How does an antibody grip a surface where greasy side chains lie right beside charged ones? Burying leucine or proline is generally favorable, but covering glutamate or arginine strips away water whose hydrogen bonds need replacing. That is the problem posed by this site of helices and loops on an aminoacyl-tRNA synthetase class I anticodon-binding domain-containing protein from Candidatus Levybacteria.

The target, possibly one domain of that protein: MIRLAQSRMRKLSDFKDLVIKSPSKELSAKDKEIALKLFNKLSKLEVKQWNEEKILQTLRDIKNNEGISMKDIYFVITGREQGLPLIETMVRIEGRENILKKLQERSS

The starting antibody Fv: VH: QVQLQQSGPELVKPGASVKISCKASGYTIEIHNMNWVKQRPGQGLEWIGRIDPLSDKVNYSEKFKGKATLTADKSSSTAYMHLSSLTSVDSAVYFCARFVIIGPNLYFDDYWGQGTSVTVSS VL: DILLTQSPAILSVSPGERVSLSCRASQSISIYLHWYQQRTNGSPRPLIKYASTSVSGIPSRFSGSGSGTDFTLNINSVESEDIADYFCQQSNQLPSTFGAGTKLELK

Computed backbone of the complex, before any changes:
């Protein structure tokens, strides 16, 4: 019981463990520009709008309007070229505050 | 209401190719990854690969590289698996399954298609 | 890749018996093990996630235990509808892998 309760508490703490890592390679000028565009668009979503459907639509709009690939978006947000699904990571694991903080950092 | 509806059985000759479809309903296909799994009679389940329909990125099991090609069509909410150069060992039931993240390093295949039987006969 | 070894391969039981199915991992996978039921001509049906957490709608006679490398699926009192193949799956690392299964059959 105590071991299971500690395991459940560590699982709750694991939801706070960030899967977003320092970029595996130095960010290019293009990557920093993408980070700024993502920050500007995603920051317009209020806390209650930070859901999978709204995030998806926002990323689609950026891809379509700016000609930015989802692979580049993935890298700029997660710091890796592959890994966990992007939308679920942004909503279920990291959350709005953490994502916006990382994007702002990566845009400078 | 999540449902994964797969295409019907395939009977093919050695050397042929097949393309299996998996139509998703009840959710937006781009939000979740999709696993593909092989099951031969009397044997367990083998993971083939996982596609991210948002980015089209695919991760393949090493055993299935060159055999399987995973794609997705967002407009029809359908994932596809193409199997090439079929031989008798490719005769199996193939499943699509929705891959869900529920926490860091916590993955689960929560909804499965009904399976597609592929039979390779001379 | 992480190997999952299930035993026994076939388990013959009478209705009402308590049964235990084993899944052993080739390296520690913490609690990231899931159990599935597959009836003849059916697709896998999730039963247990995270070694011991019941999936919604699963009868209470199914329970799971274990961590690390040794895992067990228990069926407290087998019913005829429980005749099926049972598979374990690990999600501790990619690629996610499955065991070969245990076939549960009636005596």
């Amino acid at each position: 019981m105590i071991r299971l309760a500690q395991s459940r508490m560590r699982k709750l703490s694991d939801f706070k463990d960030l899967v977003i890592k320092s970029p595996s390679k130095e960010l290019s000028a293009k990557d920093k520009e993408i980070a700024l565009k993502l920050f500007n668009k995603l920051s317009k979503l209020e806390v209650k709008q930070w859901n999978e459907e709204k995030i998806l639509q926002t990323l689609r709009d950026i891809k379509n309007n700016e000609g930015i690939s989802m692979k580049d978006i993935y890298f700029v947000i997660t710091g890796r070229e592959q890994g966990l699904p992007l939308i679920e990571t942004m909503v279920r694991i990291e959350g709005r505050e953490n994502i916006l903080k990382k994007l702002q950092e990566r845009s400078s | 209401q999540v449902q994964l509806q797969q295409s019907g059985p395939e009977l093919v000759k050695p050397g042929a190719s097949v393309k299996i479809s998996c139509k998703a309903s009840g959710y937006t296909i781009e939000i979740h990854n999709m696993n593909w799994v092989k099951q031969r009679p009397g044997q367990g389940l083998e993971w083939i690969g996982r596609i991210d329909p948002l980015s089209d990125k695919v991760n393949y099991s090493e055993k299935f590289k060159g055999k399987a090609t995973l794609t997705a069509d967002k407009s029809s909410s359908t994932a596809y698996m193409h199997l090439s150069s079929l031989t008798s060992v490719d005769s199996a039931v193939y499943f699509c399954a929705r891959f869900v993240i529920i926490g860091p390093n916590l993955y689960f295949d929560d909804y499965w298609g009904q399976g597609t039987s592929v039979t390779v006969s001379s | 890749d992480i190997l999952l070894t299930q035993s026994p391969a076939i388990l013959s039981v009478s209705p009402g018996e308590r049964v235990s199915l084993s899944c052993r991992a080739s390296q520690s996978i913490s609690i990231y093990l899931h159990w599935y039921q597959q009836r003849t001509n059916g697709s896998p049906r999730p039963l247990i996630k995270y070694a011991s957490t019941s999936v919604s709608g699963i009868p209470s006679r199914f329970s799971g235990s274990g961590s690390g490398t040794d895992f067990t699926l228990n069926i407290n009192s087998v019913e005829s509808e429980d005749i099926a193949d049972y598979f374990c799956q690990q999600s501790n690392q990619l690629p996610s892998t499955f065991g070969a299964g245990t076939k549960l059959e009636l005596k």

Every structure and effect on binding here is a computed estimate, and none has been measured. Residues are numbered sequentially along each chain, not by an antibody scheme. Each design alters the template, meaning the best sequence so far.

## Design 1

Problem: Heavy-chain Leu54, in CDR-H2, rests against target Met70, Leu86 and Ile87. What does Leu54→Ile do?

Solution: The change is predicted to be very harmful, and the complex has no reliable placement. Isoleucine is equally greasy but branches nearer the backbone, so this hydrophobic patch probably selects for shape.

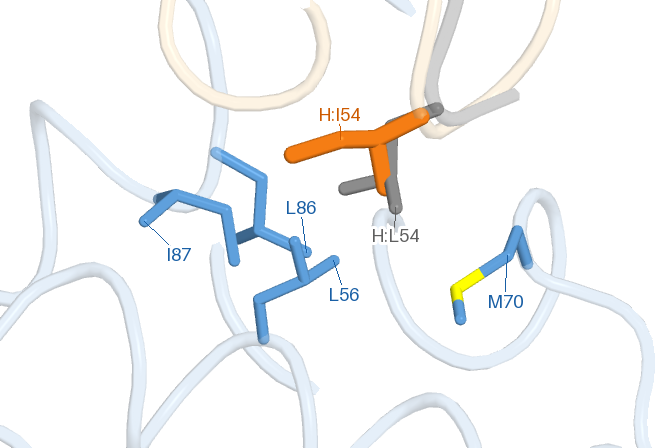
Heavy-chain Leu54→Ile with target Leu56, Met70, Leu86 and Ile87; close-ups show the old side chain gray, the new orange and target residues blue. Dashes in these pictures mark polar contacts in a single prediction; a bond that most other predictions lack is treated as absent in the text.

## Design 2

Problem: Heavy-chain Asp52 grazes target Pro85, while Ile102 in CDR-H3 has no lasting contact. What follows from Asp52→Gly/Ile102→Leu?

Solution: The pair is predicted to be severely harmful, leaving the binding geometry uncertain. Lost contacts explain little. Glycine may loosen CDR-H2, but neither change can be blamed separately.

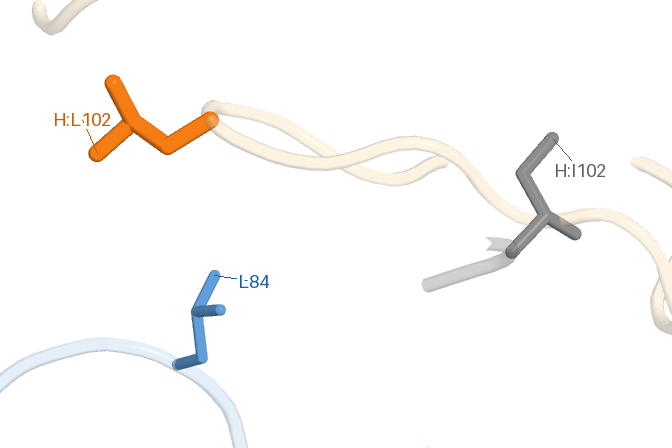
Heavy-chain Ile102→Leu with target Leu84.

## Design 3

Problem: Heavy-chain Val100, in CDR-H3, only brushes target Glu88 and Arg92. How does Val100→Thr fare?

Solution: It is predicted to be helpful and enters the template. Threonine hydrogen-bonds to both charged residues. It keeps valine's shape while exchanging a methyl for a hydroxyl, which can donate and accept hydrogen bonds and likely suits these neighbors better. As the pose shifts, heavy-chain Phe99 gains target Leu84 and heavy-chain Ile31 loses target Glu53.

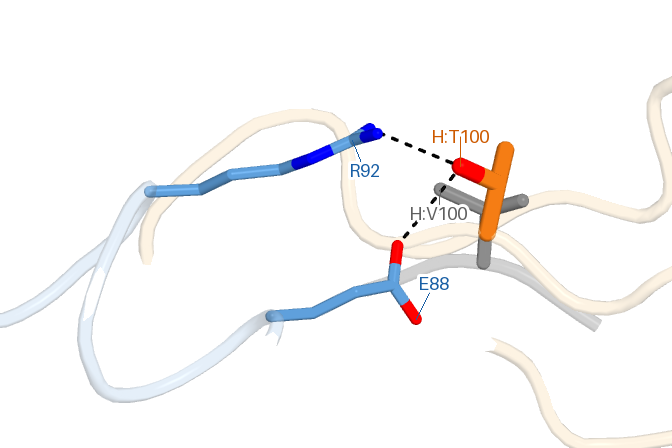
Heavy-chain Val100→Thr with target Glu88 and Arg92.

## Design 4

Problem: Light-chain Ser91 and Asn92, in CDR-L3, have no persistent contact with the target. What should we expect of Ser91→Thr/Asn92→Arg?

Solution: Together they are predicted to be very harmful, with no dependable pose. The contacts offer no explanation, though added bulk or charge might disturb neighboring loops.

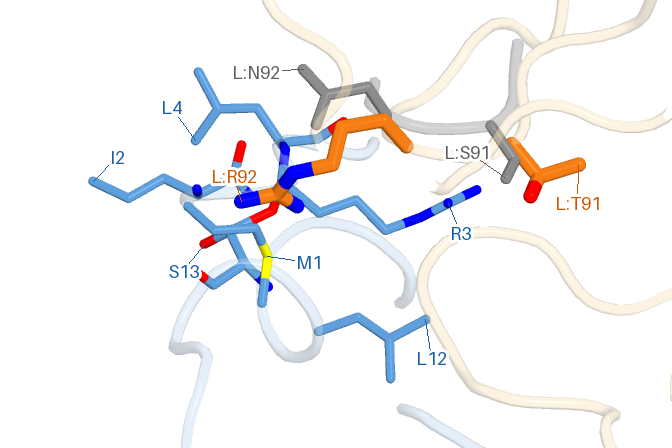
Light-chain Ser91→Thr/Asn92→Arg with target Met1, Arg3 and Leu12.

## Design 5

Problem: Heavy-chain Ile31, in CDR-H1, lies against target Glu52 and Ile87. What happens with Ile31→Met?

Solution: This is predicted to be strongly harmful, and the antibody finds no convincing position. Methionine is hydrophobic too, but longer and more flexible, so isoleucine's compact shape may matter here.

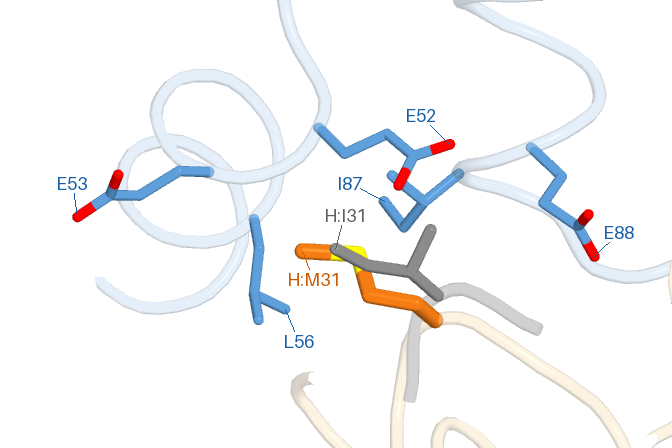
Heavy-chain Ile31→Met with target Glu52, Leu56 and Ile87.

## Design 6

Problem: Heavy-chain Asn33, also in CDR-H1, touches target Pro85. What is the effect of Asn33→Asp?

Solution: Aspartate is predicted to be very harmful, and no trustworthy complex emerges. Size hardly differs, so the likely cost is a negative charge beside a nonpolar proline ring.

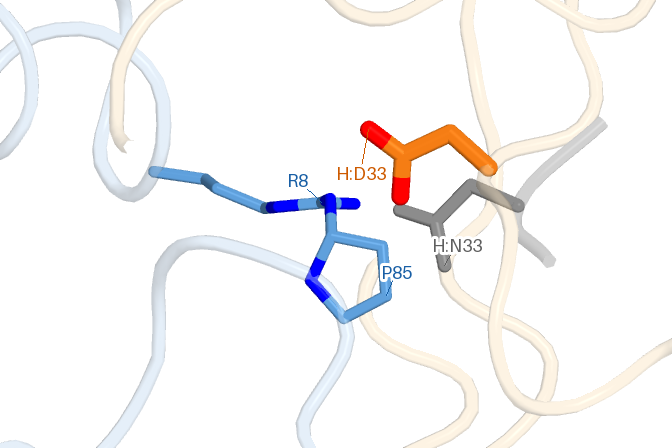
Heavy-chain Asn33→Asp with target Arg8 and Pro85.

## Design 7

Problem: Heavy-chain Thr28, in CDR-H1, leans on target Leu56, and heavy-chain Asn33 on target Pro85. Where does Thr28→Ile/Asn33→Val lead?

Solution: The combination is predicted to be harmful. Ile28 touches target Glu53 and Leu56, and Val33 keeps Pro85, but the pose moves and heavy-chain Phe99 loses target Leu84. Placing a greasy group by glutamate may be costly, though either change could be responsible.

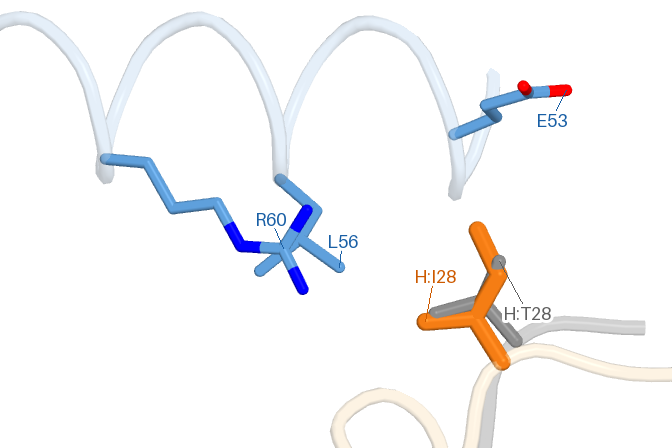
Heavy-chain Thr28→Ile with target Glu53, Leu56 and Arg60.

## Design 8

Problem: Light-chain Tyr32, in CDR-L1, skims target Met1. What comes of removing its hydroxyl with Tyr32→Phe?

Solution: The change is predicted to be harmless, but brings no gain and is not kept. In a shifted pose, phenylalanine just grazes target Arg8. The hydroxyl apparently contributes little at this fringe.

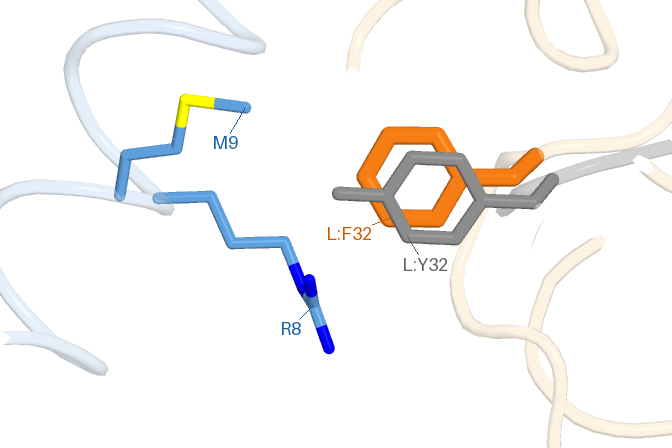
Light-chain Tyr32→Phe with target Arg8 and Met9.

## Design 9

Problem: Heavy-chain Asn33 sits against target Pro85. How does the complex respond to Asn33→Gly?

Solution: Glycine is predicted to be severely harmful, with the docking left unresolved. Removing the side chain presumably uncovers the proline and makes CDR-H1 more flexible.

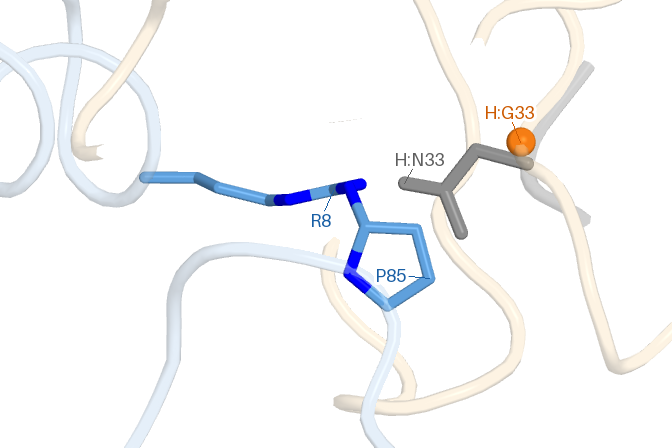
Heavy-chain Asn33→Gly with target Arg8 and Pro85.

## Design 10

Problem: In CDR-H3, heavy-chain Phe99 covers target Leu84 and Pro85, while heavy-chain Gly103 brushes target Ile93. What does Phe99→Ile/Gly103→Asp do?

Solution: The pair is predicted to be very harmful and yields no credible pose. Losing the broad ring could weaken packing, and aspartate could strain the loop or bring charge against Ile93. These effects cannot be separated.

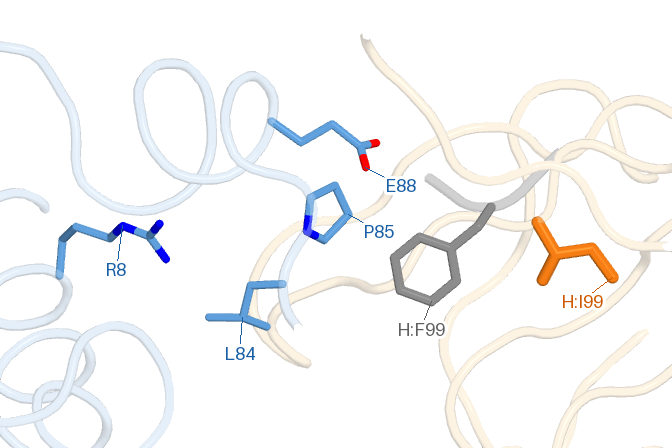
Heavy-chain Phe99→Ile with target Leu84, Pro85 and Glu88.

## Design 11

Problem: Heavy-chain Tyr107, in CDR-H3, has no stable target contact in the template. What results from Tyr107→Trp?

Solution: Tryptophan is predicted to be harmless, with no advantage, so tyrosine stays. The larger ring reaches target Phe15 and the pose shifts. Heavy-chain Ile31 gains target Leu56 while heavy-chain Ile101 loses target Pro85, so gains and losses may cancel.

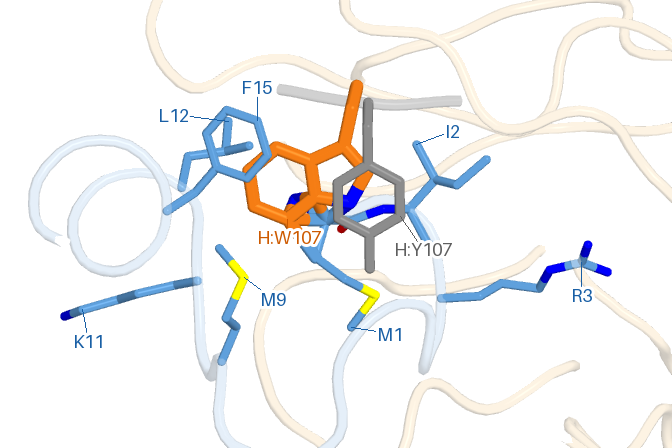
Heavy-chain Tyr107→Trp with target Met9, Leu12 and Phe15.

## Design 12

Problem: Heavy-chain Ile31 meets target Glu52 and Ile87. How does Ile31→Thr compare?

Solution: It is predicted to be strongly harmful, with no well-defined complex. Threonine preserves the branch near the backbone but is smaller and polar. Taken with methionine, this suggests the position needs both isoleucine's shape and its nonpolar bulk.

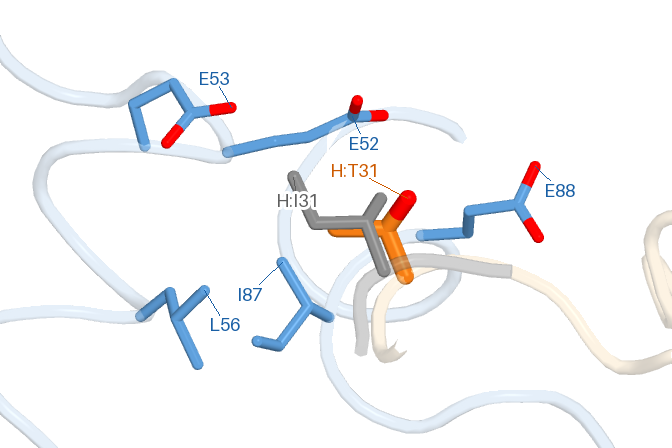
Heavy-chain Ile31→Thr with target Glu52, Leu56 and Ile87.

## Design 13

Problem: Heavy-chain Asn33 contacts only target Pro85. What happens with the much larger side chain of Asn33→Trp?

Solution: This is predicted to be harmless, about level with the template, which stands. The pose adjusts and tryptophan spreads across target Gly83, Leu84 and Pro85. There seems to be room, but wider contact alone brings no benefit.

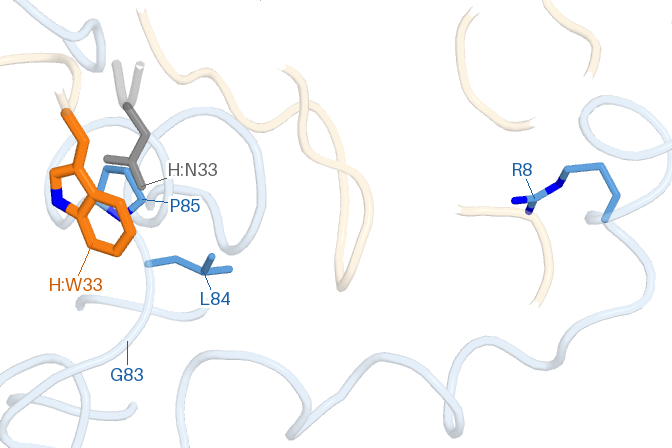
Heavy-chain Asn33→Trp with target Gly83, Leu84 and Pro85.

## Design 14

Problem: Heavy-chain Leu54 nestles against target Met70, Leu86 and Ile87, while heavy-chain Tyr107 lacks a regular partner. What about Leu54→Ile/Tyr107→Trp?

Solution: Combined, they are predicted to be very harmful, and the placement becomes unreliable. Trp107 alone is neutral and Ile54 alone is damaging on the earlier template, so Ile54 is the probable cause.

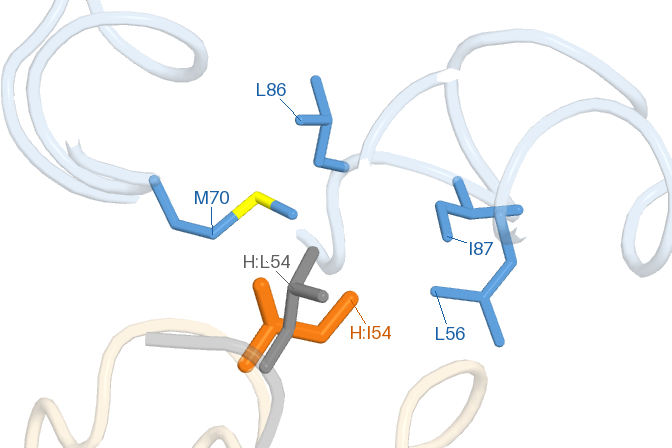
Heavy-chain Leu54→Ile with target Met70, Leu86 and Ile87.

## Design 15

Problem: Heavy-chain Ser55, in CDR-H2, makes glancing contact with target Lys71. What does Ser55→Ile bring?

Solution: The change is predicted to be very helpful and joins Thr100 in the template. Isoleucine fits against target Met70, Lys71, Tyr74 and Gln82, and the shifted pose brings heavy-chain Ile31 onto target Leu56. Even lysine and glutamine have nonpolar stems, so isoleucine likely buries a surface that serine is too small to cover.

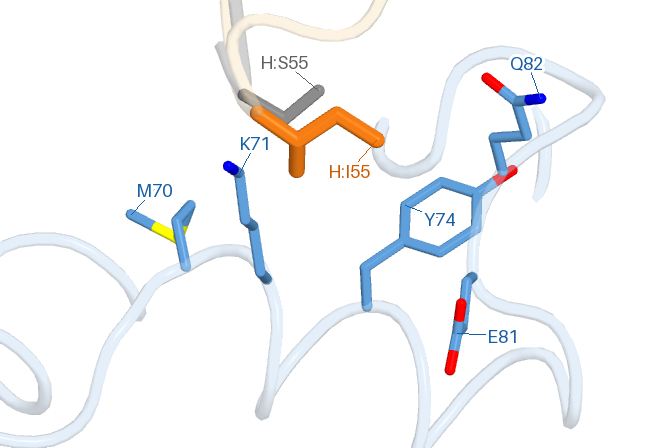
Heavy-chain Ser55→Ile with target Met70, Lys71, Tyr74 and Gln82.

## Design 16

Problem: Heavy-chain Ile31 now touches target Glu52, Leu56 and Ile87, and heavy-chain Asp52 grazes target Tyr74 and Pro85. How does Ile31→Leu/Asp52→Phe fare?

Solution: The pair is predicted to be severely harmful. Leu31 keeps the same partners and Phe52 presses on target Tyr74, yet the antibody adopts a different pose. Altered branching or the bulky ring may displace it, and neither is tested alone.

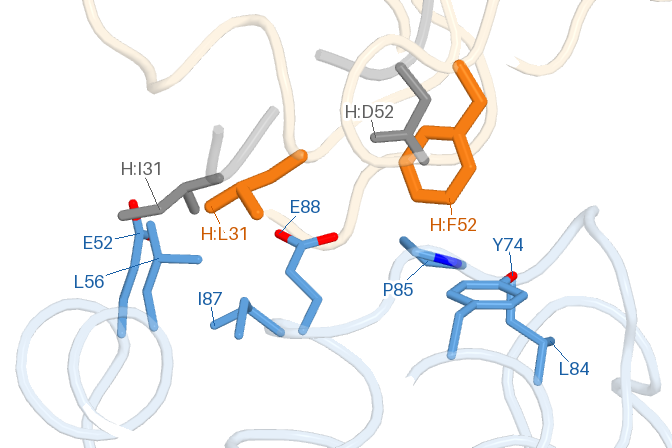
Heavy-chain Ile31→Leu/Asp52→Phe with target Glu52, Leu56, Tyr74, Pro85 and Ile87.

## Design 17

Problem: Heavy-chain Asn33 rests on target Pro85, and heavy-chain Asn59, in CDR-H2, hydrogen-bonds to target Gln82. What follows from Asn33→Met/Asn59→Leu?

Solution: Together they are predicted to be helpful, and both are kept. Met33 covers target Leu84 and Pro85, while Leu59 gives up the hydrogen bond and only brushes Gln82. With the pose shifted, heavy-chain Tyr107 gains target Pro85, heavy-chain Phe99 loses it, and heavy-chain Ile101 loses target Leu84. Flexible methionine may fit this loop well, but the credit belongs to the pair.

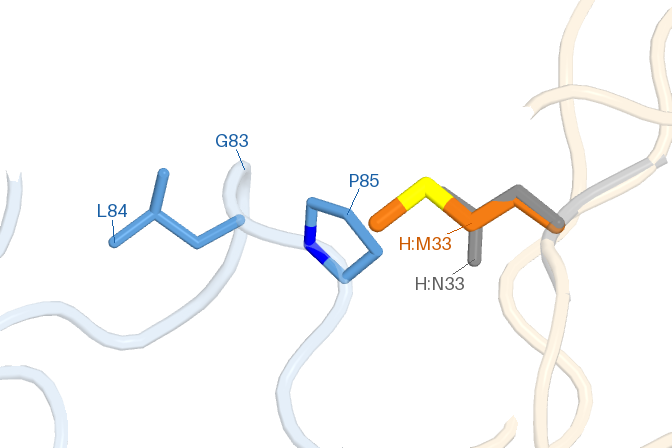
Heavy-chain Asn33→Met with target Gly83, Leu84 and Pro85.

## What the target wants

Design 17 is the best overall, with a confidently modelled interface, and is predicted to be a large improvement on the start. It carries heavy-chain Asn33→Met/Ser55→Ile/Asn59→Leu/Val100→Thr.

Its sequence: VH: QVQLQQSGPELVKPGASVKISCKASGYTIEIHMMNWVKQRPGQGLEWIGRIDPLIDKVLYSEKFKGKATLTADKSSSTAYMHLSSLTSVDSAVYFCARFTIIGPNLYFDDYWGQGTSVTVSS VL: DILLTQSPAILSVSPGERVSLSCRASQSISIYLHWYQQRTNGSPRPLIKYASTSVSGIPSRFSGSGSGTDFTLNINSVESEDIADYFCQQSNQLPSTFGAGTKLELK

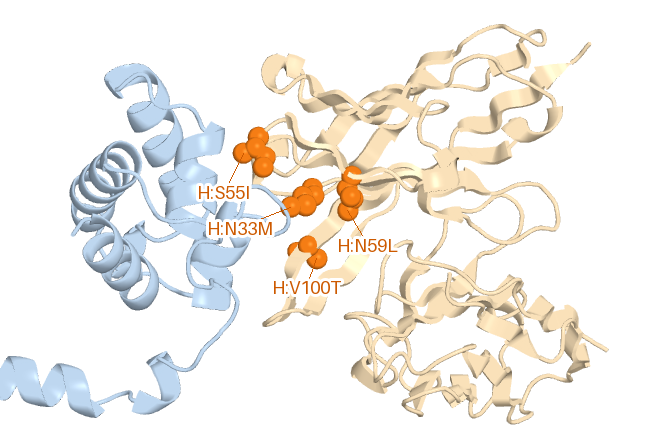
The whole final complex, with the target pale blue, the binder pale orange and side chains differing from the start as orange spheres.

The predictions favor an interface carried by the heavy chain, with closely fitted nonpolar side chains. Heavy-chain Leu54 covers target Met70, Leu86 and Ile87, with heavy-chain Ile55 beside it on target Met70, Lys71, Tyr74 and Gln82. Heavy-chain Ile31 meets target Glu52, Leu56 and Ile87. Heavy-chain Met33, favored together with Leu59, lies over target Leu84 and Pro85, while heavy-chain Ile101 and Pro104 reach target Ile93.

At the charged residues, the predictions favor polar partners, most clearly the small hydroxyl of heavy-chain Thr100 at target Glu88 and Arg92. Glu88 also takes hydrogen bonds from heavy-chain His32 and the Ile101 backbone. Heavy-chain Thr28 hydrogen-bonds to target Glu53, and heavy-chain Glu30 forms a salt bridge with target Arg60, though none of these inherited bonds is tested alone.

The predictions argue against replacing heavy-chain Ile31 or Leu54, even with similar residues, and against aspartate or glycine at heavy-chain position 33. The paired changes involving heavy-chain Asp52, heavy-chain Phe99/Gly103 and light-chain Ser91/Asn92 also call for caution. Tryptophan at heavy-chain position 33 or 107 adds contact without predicted gain, suggesting that fit matters more here than size.